Researcher: The target is ribonuclease P protein component 2, an archaeal protein, and the sequence may cover only one domain of it.
Target: MKDKPLPKSLREKKRYIAFQAYGQGIDQKAIGKAIYTSAGRLLGRLEMAKAGISIITFDEKTKKGILRVSTKYADHAKASLLFIQSIDDQETIVHSLVSSGMLKKAKAVLV
Starting binder, a nanobody, numbered sequentially along its chain: EVQLVESGGGVVQPGGSLRLSCVASRIIYDLILMAWYRQTPGNQRDWLATITSGGFTDYADSVKGRFTVSRDNAKNTVYLQMNSLRPEDTALYYCRDRIRNYWGQGTLVTVSS

Co-folded model of the target and the binder:
Amino acid sequence: MKDKPLPKSLREKKRYIAFQAYGQGIDQKAIGKAIYTSAGRLLGRLEMAKAGISIITFDEKTKKGILRVSTKYADHAKASLLFIQSIDDQETIVHSLVSSGMLKKAKAVLV
Amino acid sequence: EVQLVESGGGVVQPGGSLRLSCVASRIIYDLILMAWYRQTPGNQRDWLATITSGGFTDYADSVKGRFTVSRDNAKNTVYLQMNSLRPEDTALYYCRDRIRNYWGQGTLVTVSS
């Protein structure tokens, strides 16, 4: 009897988190660095590797973006956004807008 | 309008403990992102700890392991438990609603022999 691979629905799942930043002069490099630094403080090195946080897109005019993260760490990713205090020495607020397993649904709130 | 009132400050010996409270005046407001700061004369307010409505916490390195932030949503209150206090912890302590940018008046903590 051959072993079958696990169904896709049982493999590691990803969440797409749409987020909003408030502040002046935030570019994609700056928001990415802030997110990775904050998540690293919350999770530590080992769990950060498992979380697999990626910035998918960030619109520098609206300050909205999407990150992708392993489903198990979605709540940690959301909290790490709130822990961002400043970017480039300017106070900043970052928070999630929506979380979805589908990129299309997360992108819908960026308009 | 939300008012934040800190309490629980006082005089304590080195190595002692204090618990600070921050009570919000309006029970219908969610305290989404609350933080504690402290200030010594002539200096800026230093961030100490943050707690989210979901209960996630973050701490400044200077207080990590000694201070614990917590919340009681039924009482609309955030706490700062301060253990192993040192003379350098002497300061005016403030709570802050980060979303609304609202500060309390502060409560004084003095750590001295």

Modeller: Everything that follows is computed: a structure prediction model supplies the poses, and its view of the interface, not a laboratory assay, decides whether an edit counts as better or worse.

Researcher: The first round changes three CDR2 residues together. Is binding impaired by T52P/F56L/Y59I?

Modeller: Yes, predicted binding is badly impaired, so the starting design remains the baseline. There, binder T52 touches target L82 and F83, while F56 covers a wider patch: L42, D75, H76, A79 and F83. The backbone of Y59 hydrogen-bonds to target R41. With the three edits, the model finds no reliable placement for the binder. Leucine is smaller than phenylalanine and not aromatic, which may weaken the patch, but the round can't say which edit does the damage.

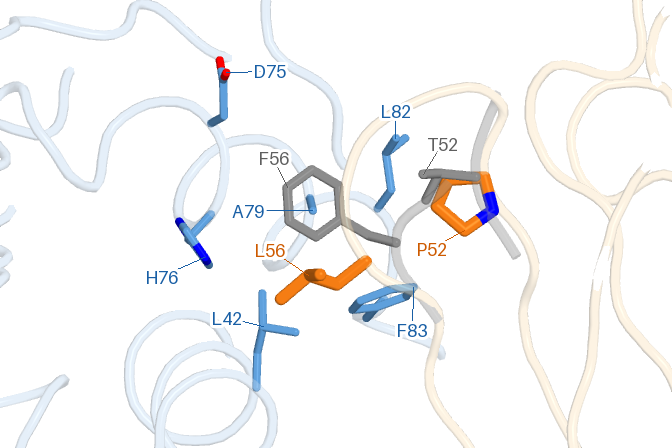
Close-up of T52P and F56L laid onto the earlier design's pose, old side chains gray, new ones orange, and target residues L42, D75, H76, A79, L82 and F83 blue. These views use one predicted model apiece and draw its polar contacts as dashes; the discussion ignores those that don't recur across predictions.

Researcher: Y59 sits at the end of CDR2. Does Y59Q make this binder a better binder?

Modeller: Yes, it is predicted to be better, and Q59 joins the baseline. The listed contact is the same before and after: the backbone of residue 59 hydrogen-bonds to target R41. That bond doesn't depend on the side chain, so swapping an aromatic ring for a smaller polar group leaves it in place. The contacts don't explain the gain.

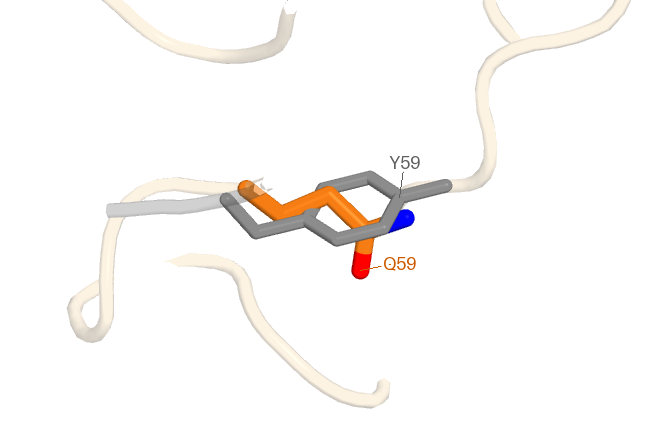
Close-up of Y59Q, with no target residue near enough to be drawn.

Researcher: The next round spans two loops, with T52 and T57 in CDR2 and R98 in CDR3. Should T52L/T57V/R98I be avoided?

Modeller: Yes, predicted binding drops sharply, and the baseline is unchanged. T52 touches target L82 and F83, and T57 only grazes L42 and F83. R98 does more: it forms a salt bridge with target E91, and its side chain hydrogen-bonds to the backbone of T92. The triple variant has no dependable pose. Isoleucine has neither charge nor hydrogen-bonding groups in its side chain, so losing R98's polar contacts is a plausible cause, though the other two edits can't be cleared.

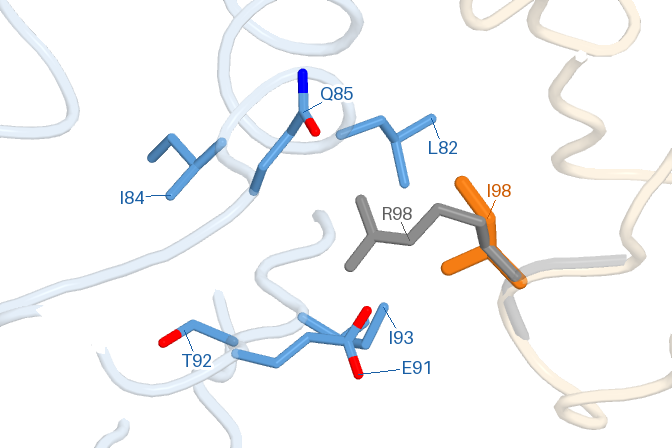
Close-up of R98I laid onto the earlier design's pose, with target residues L82, I84, Q85, E91, T92 and I93.

Researcher: This round pairs L33 in CDR1 with T52 and F56 in CDR2. Is binding impaired by L33A/T52V/F56M?

Modeller: Not at all; predicted binding is enhanced, and all three edits enter the baseline. A33 still touches target L82, V52 still meets L82 and F83, and M56 keeps the whole patch of L42, D75, H76, A79 and F83. Elsewhere, the side chain of R98 gains hydrogen bonds to the backbone of target I84 and to Q85, and I99 now rests against H95. Methionine and valine are both nonpolar, which suits the greasy parts of this surface, but the three edits share the credit.

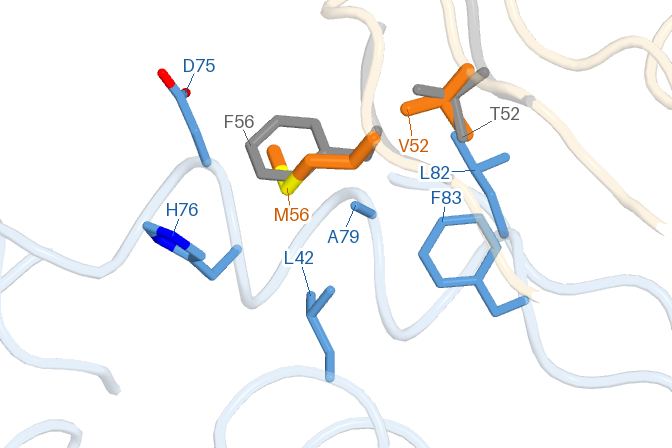
Close-up of T52V and F56M, with target residues L42, D75, H76, A79, L82 and F83.

Researcher: Now D30 in CDR1 changes along with two CDR2 positions, one of them returning to tyrosine. Does D30P/M56I/Q59Y make this binder a better binder?

Modeller: No, a far worse one by prediction, so M56 and Q59 stay in the baseline. Residue 30 has no steady target contact before or after, and the backbone of residue 59 keeps its bond to target R41. The visible change is at 56: isoleucine holds L42 and F83 but loses D75, H76 and A79. Its shorter side chain may not cover the patch as methionine does, though the three edits remain untested apart.

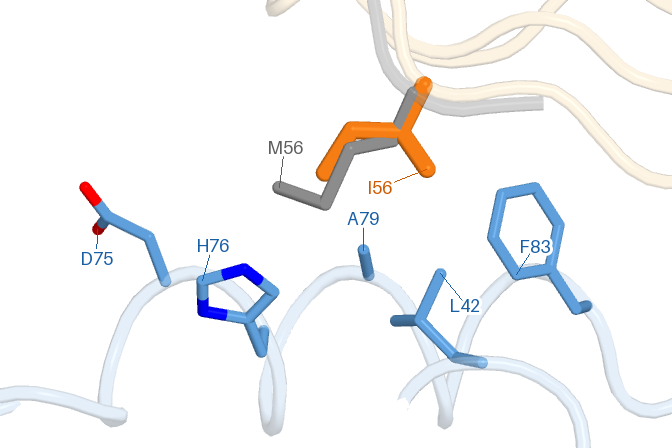
Close-up of M56I, with target residues L42, D75, H76, A79 and F83.

Researcher: T50 lies early in CDR2, against target F83. Should T50Y be avoided?

Modeller: Yes, predicted binding drops sharply, and T50 stays. Y50 still touches F83, so the direct contact survives. Its neighbours fare worse: M56 loses target L42 and F83, and R98 loses its hydrogen bond to Q85. As a single edit, this result belongs to position 50. The likely reason is size, with the bulky ring disturbing the residues around it.

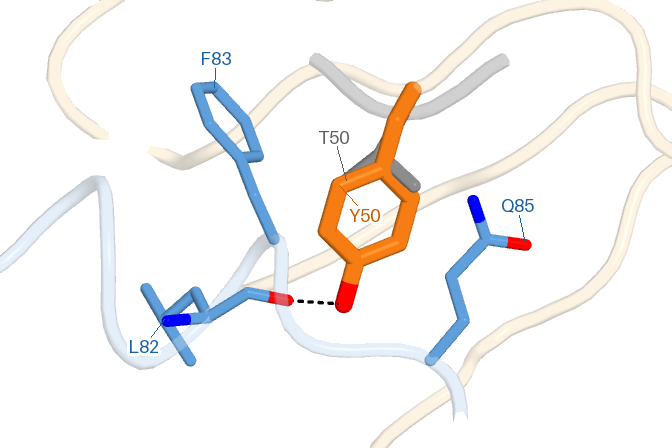
Close-up of T50Y, with target residues L82, F83 and Q85.

Researcher: The next three edits fall in three different loops. Is binding impaired by A33V/Q59R/R98K?

Modeller: Yes, it is predicted to be much weaker, and the baseline holds. V33 still touches target L82, and the backbone of R59 still bonds to R41. K98 keeps its hydrogen bonds to the backbone of I84 and to Q85 but loses the one to the backbone of T92. T50 gains a hydrogen bond to Q85, which evidently doesn't compensate. Lysine keeps the positive charge but has fewer hydrogen-bonding groups than arginine, which may matter here; the round doesn't isolate it.

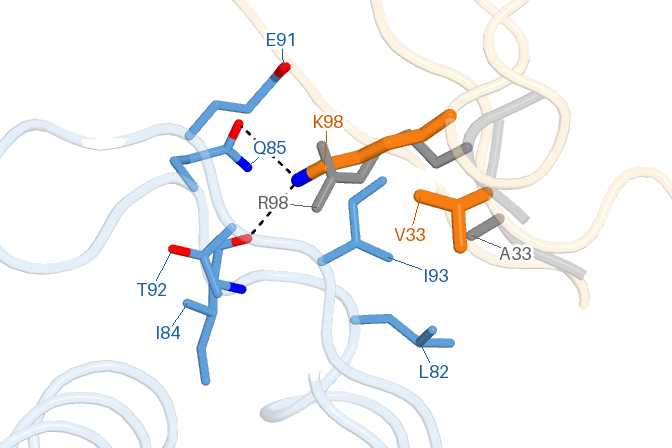
Close-up of A33V and R98K, with target residues L82, I84, Q85, E91, T92 and I93.

Researcher: Here M56 in CDR2 changes with R96 and I99 in CDR3. Does M56S/R96H/I99Y make this binder a better binder?

Modeller: No, a far worse one in the model, and none of the edits is kept. In the baseline, M56 covers its five-residue patch, R96 forms a salt bridge with target E91, and I99 rests against H95. The variant has no trustworthy pose, so its new contacts can't be read. Serine is small and polar, a poor substitute for methionine over a broad patch, but which edit costs most is unknown.

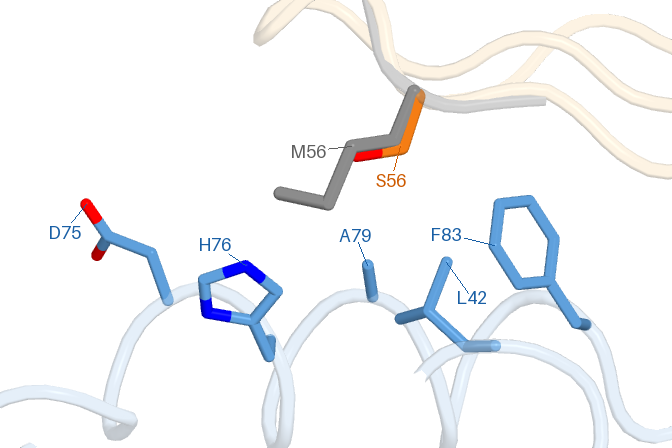
Close-up of M56S laid onto the earlier design's pose, with target residues L42, D75, H76, A79 and F83.

Researcher: V52 in CDR2 and two CDR3 residues are next. Should V52I/R98W/I99Y be avoided?

Modeller: Yes, predicted binding falls steeply, and the baseline stands. V52 touches target L82 and F83, I99 touches H95, and R98's side chain hydrogen-bonds to Q85 and to the backbone of I84 and T92. Once again the model can't place the variant with confidence. Tryptophan is bulky and uncharged, so it is unlikely to replace arginine's set of polar contacts, but the blame can't be divided among the three.

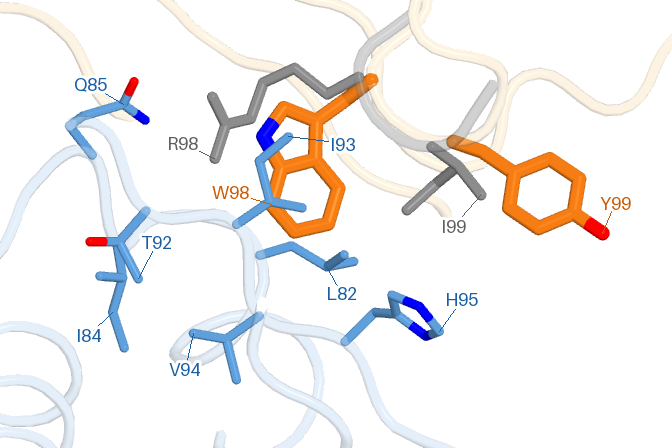
Close-up of R98W and I99Y laid onto the earlier design's pose, with target residues L82, I84, Q85, T92, I93, V94 and H95.

Researcher: D58 in CDR2 pairs with target R41 and also touches F83. Is binding impaired by D58Y?

Modeller: Yes, severely, according to the prediction, so D58 stays. The aspartate's negative charge forms a salt bridge with R41's positive one. Tyrosine carries no such charge, and the variant has no pose worth trusting. Loss of the charge pairing is the simplest inference, and no other edit is involved.

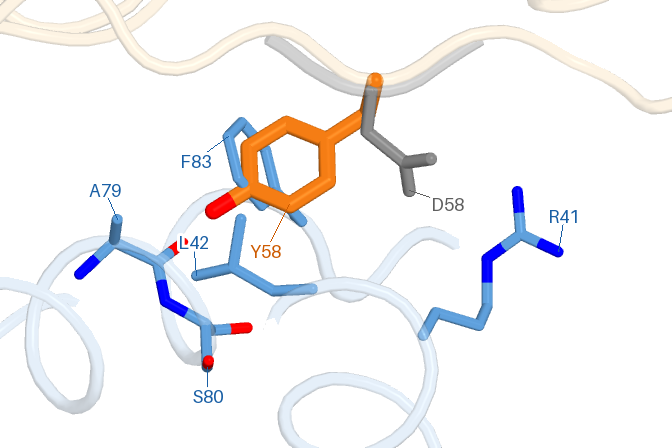
Close-up of D58Y laid onto the earlier design's pose, with target residues R41, L42, A79, S80 and F83.

Researcher: Glutamate would keep the negative charge at that position. Does D58E make this binder a better binder?

Modeller: No, it is predicted to be far worse, and the baseline is unchanged. E58 does keep both the salt bridge with target R41 and the contact with F83. Yet two other bonds to R41 disappear: the one from the backbone of Q59 and the salt bridge from binder D61. Glutamate is longer than aspartate, and that extra length may upset the arrangement around R41. Charge alone, then, doesn't seem to be enough.

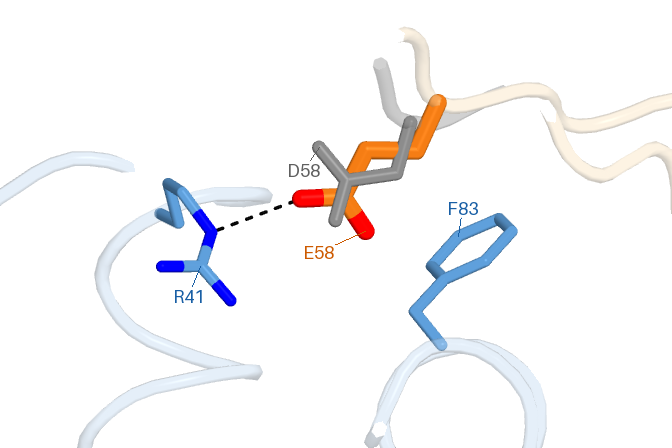
Close-up of D58E, with target residues R41 and F83.

Researcher: I32 in CDR1 touches target L82. Should I32V be avoided?

Modeller: Not necessarily; it's predicted to be neutral. V32 makes the same contact with L82, and valine is only slightly smaller than isoleucine and just as nonpolar. With no gain to justify a change, the baseline keeps I32.

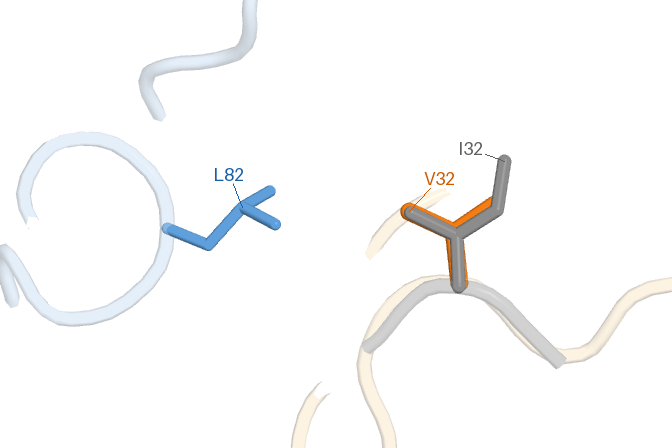
Close-up of I32V, with target residue L82.

Researcher: Proline now goes into position 52 by itself. Is binding impaired by V52P?

Modeller: Yes, strongly in the prediction, and V52 remains. P52 still touches target L82 and F83, so the harm isn't in its own contacts. Instead M56 loses F83, and R98 loses its hydrogen bond to Q85. The contacts show a disturbance beyond position 52 but don't establish how proline causes it.

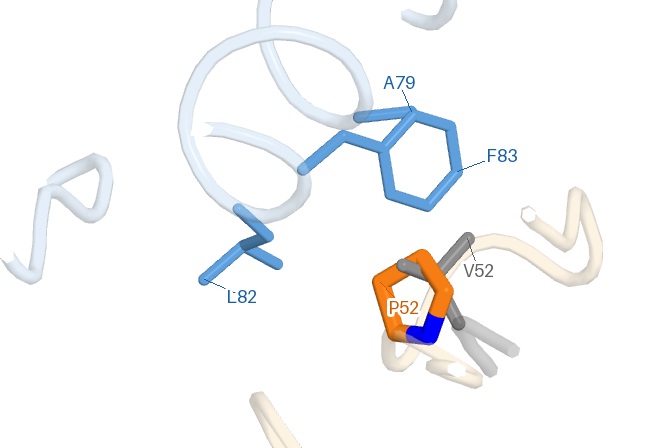
Close-up of V52P, with target residues A79, L82 and F83.

Researcher: D58Y returns, this time with two CDR3 edits. Does D58Y/R96K/I99L make this binder a better binder?

Modeller: No, a much worse one by prediction, and the baseline stays put. The edits affect the residues that pair with target R41, pair with E91 and touch H95, respectively. The model offers no reliable pose. D58Y is already predicted to be very harmful alone, which could account for the result, so R96K and I99L can't be judged from this round.

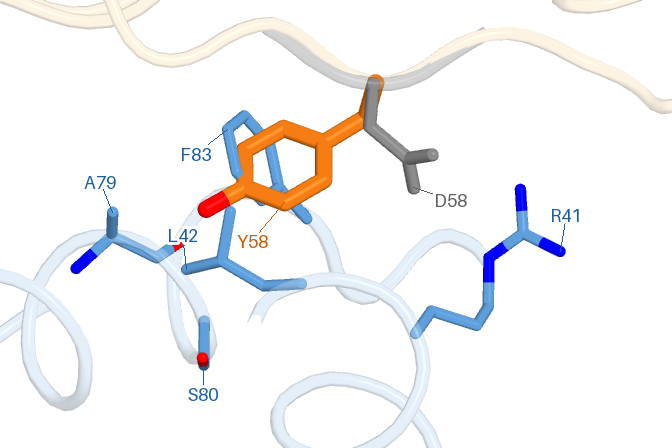
Close-up of D58Y laid onto the earlier design's pose, with target residues R41, L42, A79, S80 and F83.

Researcher: Three more CDR2 residues change together, two of them to alanine. Should T50A/V52A/T57D be avoided?

Modeller: Yes, predicted binding drops heavily, and nothing is carried forward. A50 still touches target F83. A52 keeps F83 and picks up A79 but loses L82, while D57 only brushes L42 and F83. M56 loses F83, and R98 loses its bond to Q85. Alanine's small side chain may fill the space at 52 less well than valine, though the edits aren't separated.

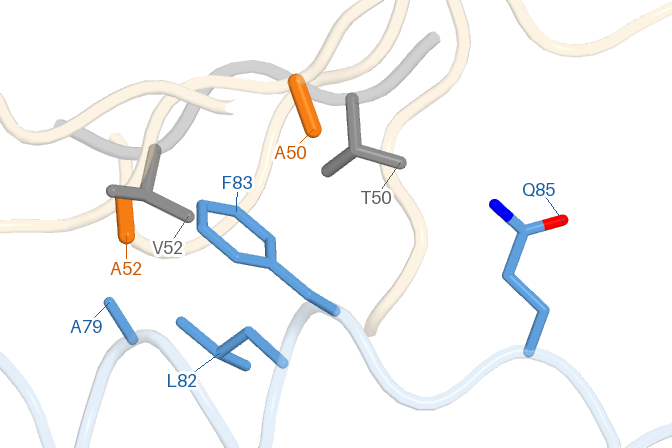
Close-up of T50A and V52A, with target residues A79, L82, F83 and Q85.

Researcher: Serine is a small, uncharged choice at 58. Is binding impaired by D58S?

Modeller: Yes, predicted binding is worse, though the drop is less drastic than with D58Y or D58E. S58 still touches target F83 but loses the salt bridge with R41, as expected for a side chain without a charge. D58 stays in the baseline.

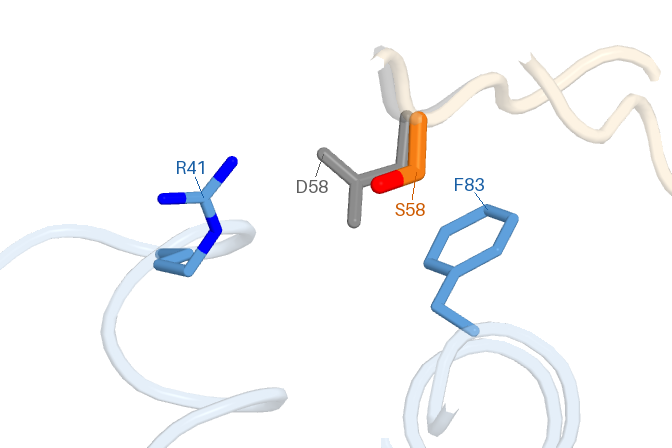
Close-up of D58S, with target residues R41 and F83.

Researcher: That was the last round. Which design is the overall best?

Modeller: The baseline from L33A/T52V/F56M, which also carries Y59Q. It is predicted to be far better than the starting design, with a confident modelled interface.
Final binder: EVQLVESGGGVVQPGGSLRLSCVASRIIYDLIAMAWYRQTPGNQRDWLATIVSGGMTDQADSVKGRFTVSRDNAKNTVYLQMNSLRPEDTALYYCRDRIRNYWGQGTLVTVSS

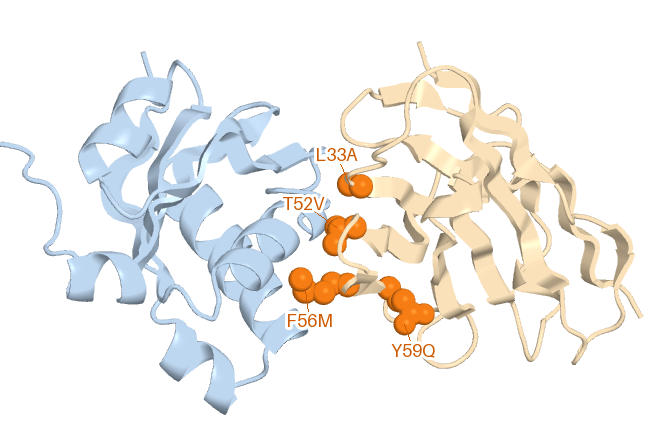
The whole final complex, target pale blue and binder pale orange, with side chains that differ from the start shown as orange spheres.

Researcher: What does this target want from a binder?

Modeller: The predictions favor a nonpolar CDR2 centre flanked by charged and polar contacts. At 56, a long, flexible, nonpolar side chain such as methionine suits the patch of target L42, D75, H76, A79 and F83; leucine, isoleucine and serine all appear in failed rounds, though never alone. At 52, valine suits L82 and F83, and proline is best avoided. At 50, keep threonine small against F83 rather than bringing in tyrosine.

Position 58 calls for aspartate specifically: serine, tyrosine and glutamate are each predicted to be worse, even though glutamate keeps the salt bridge with target R41. D61 also pairs with R41. Position 59 contributes through its backbone, and glutamine is favored over tyrosine there.

In CDR3, the safest course is to keep R96 facing E91, R98 bonding around I84, Q85 and T92, and I99 against H95. Every change there came in a group, so that advice is tentative. In CDR1, small nonpolar residues at 32 and 33 suit L82, and isoleucine and valine look interchangeable at 32. Across the interface, an edit can keep its own contact and still upset its neighbours, so the surrounding contacts need checking too.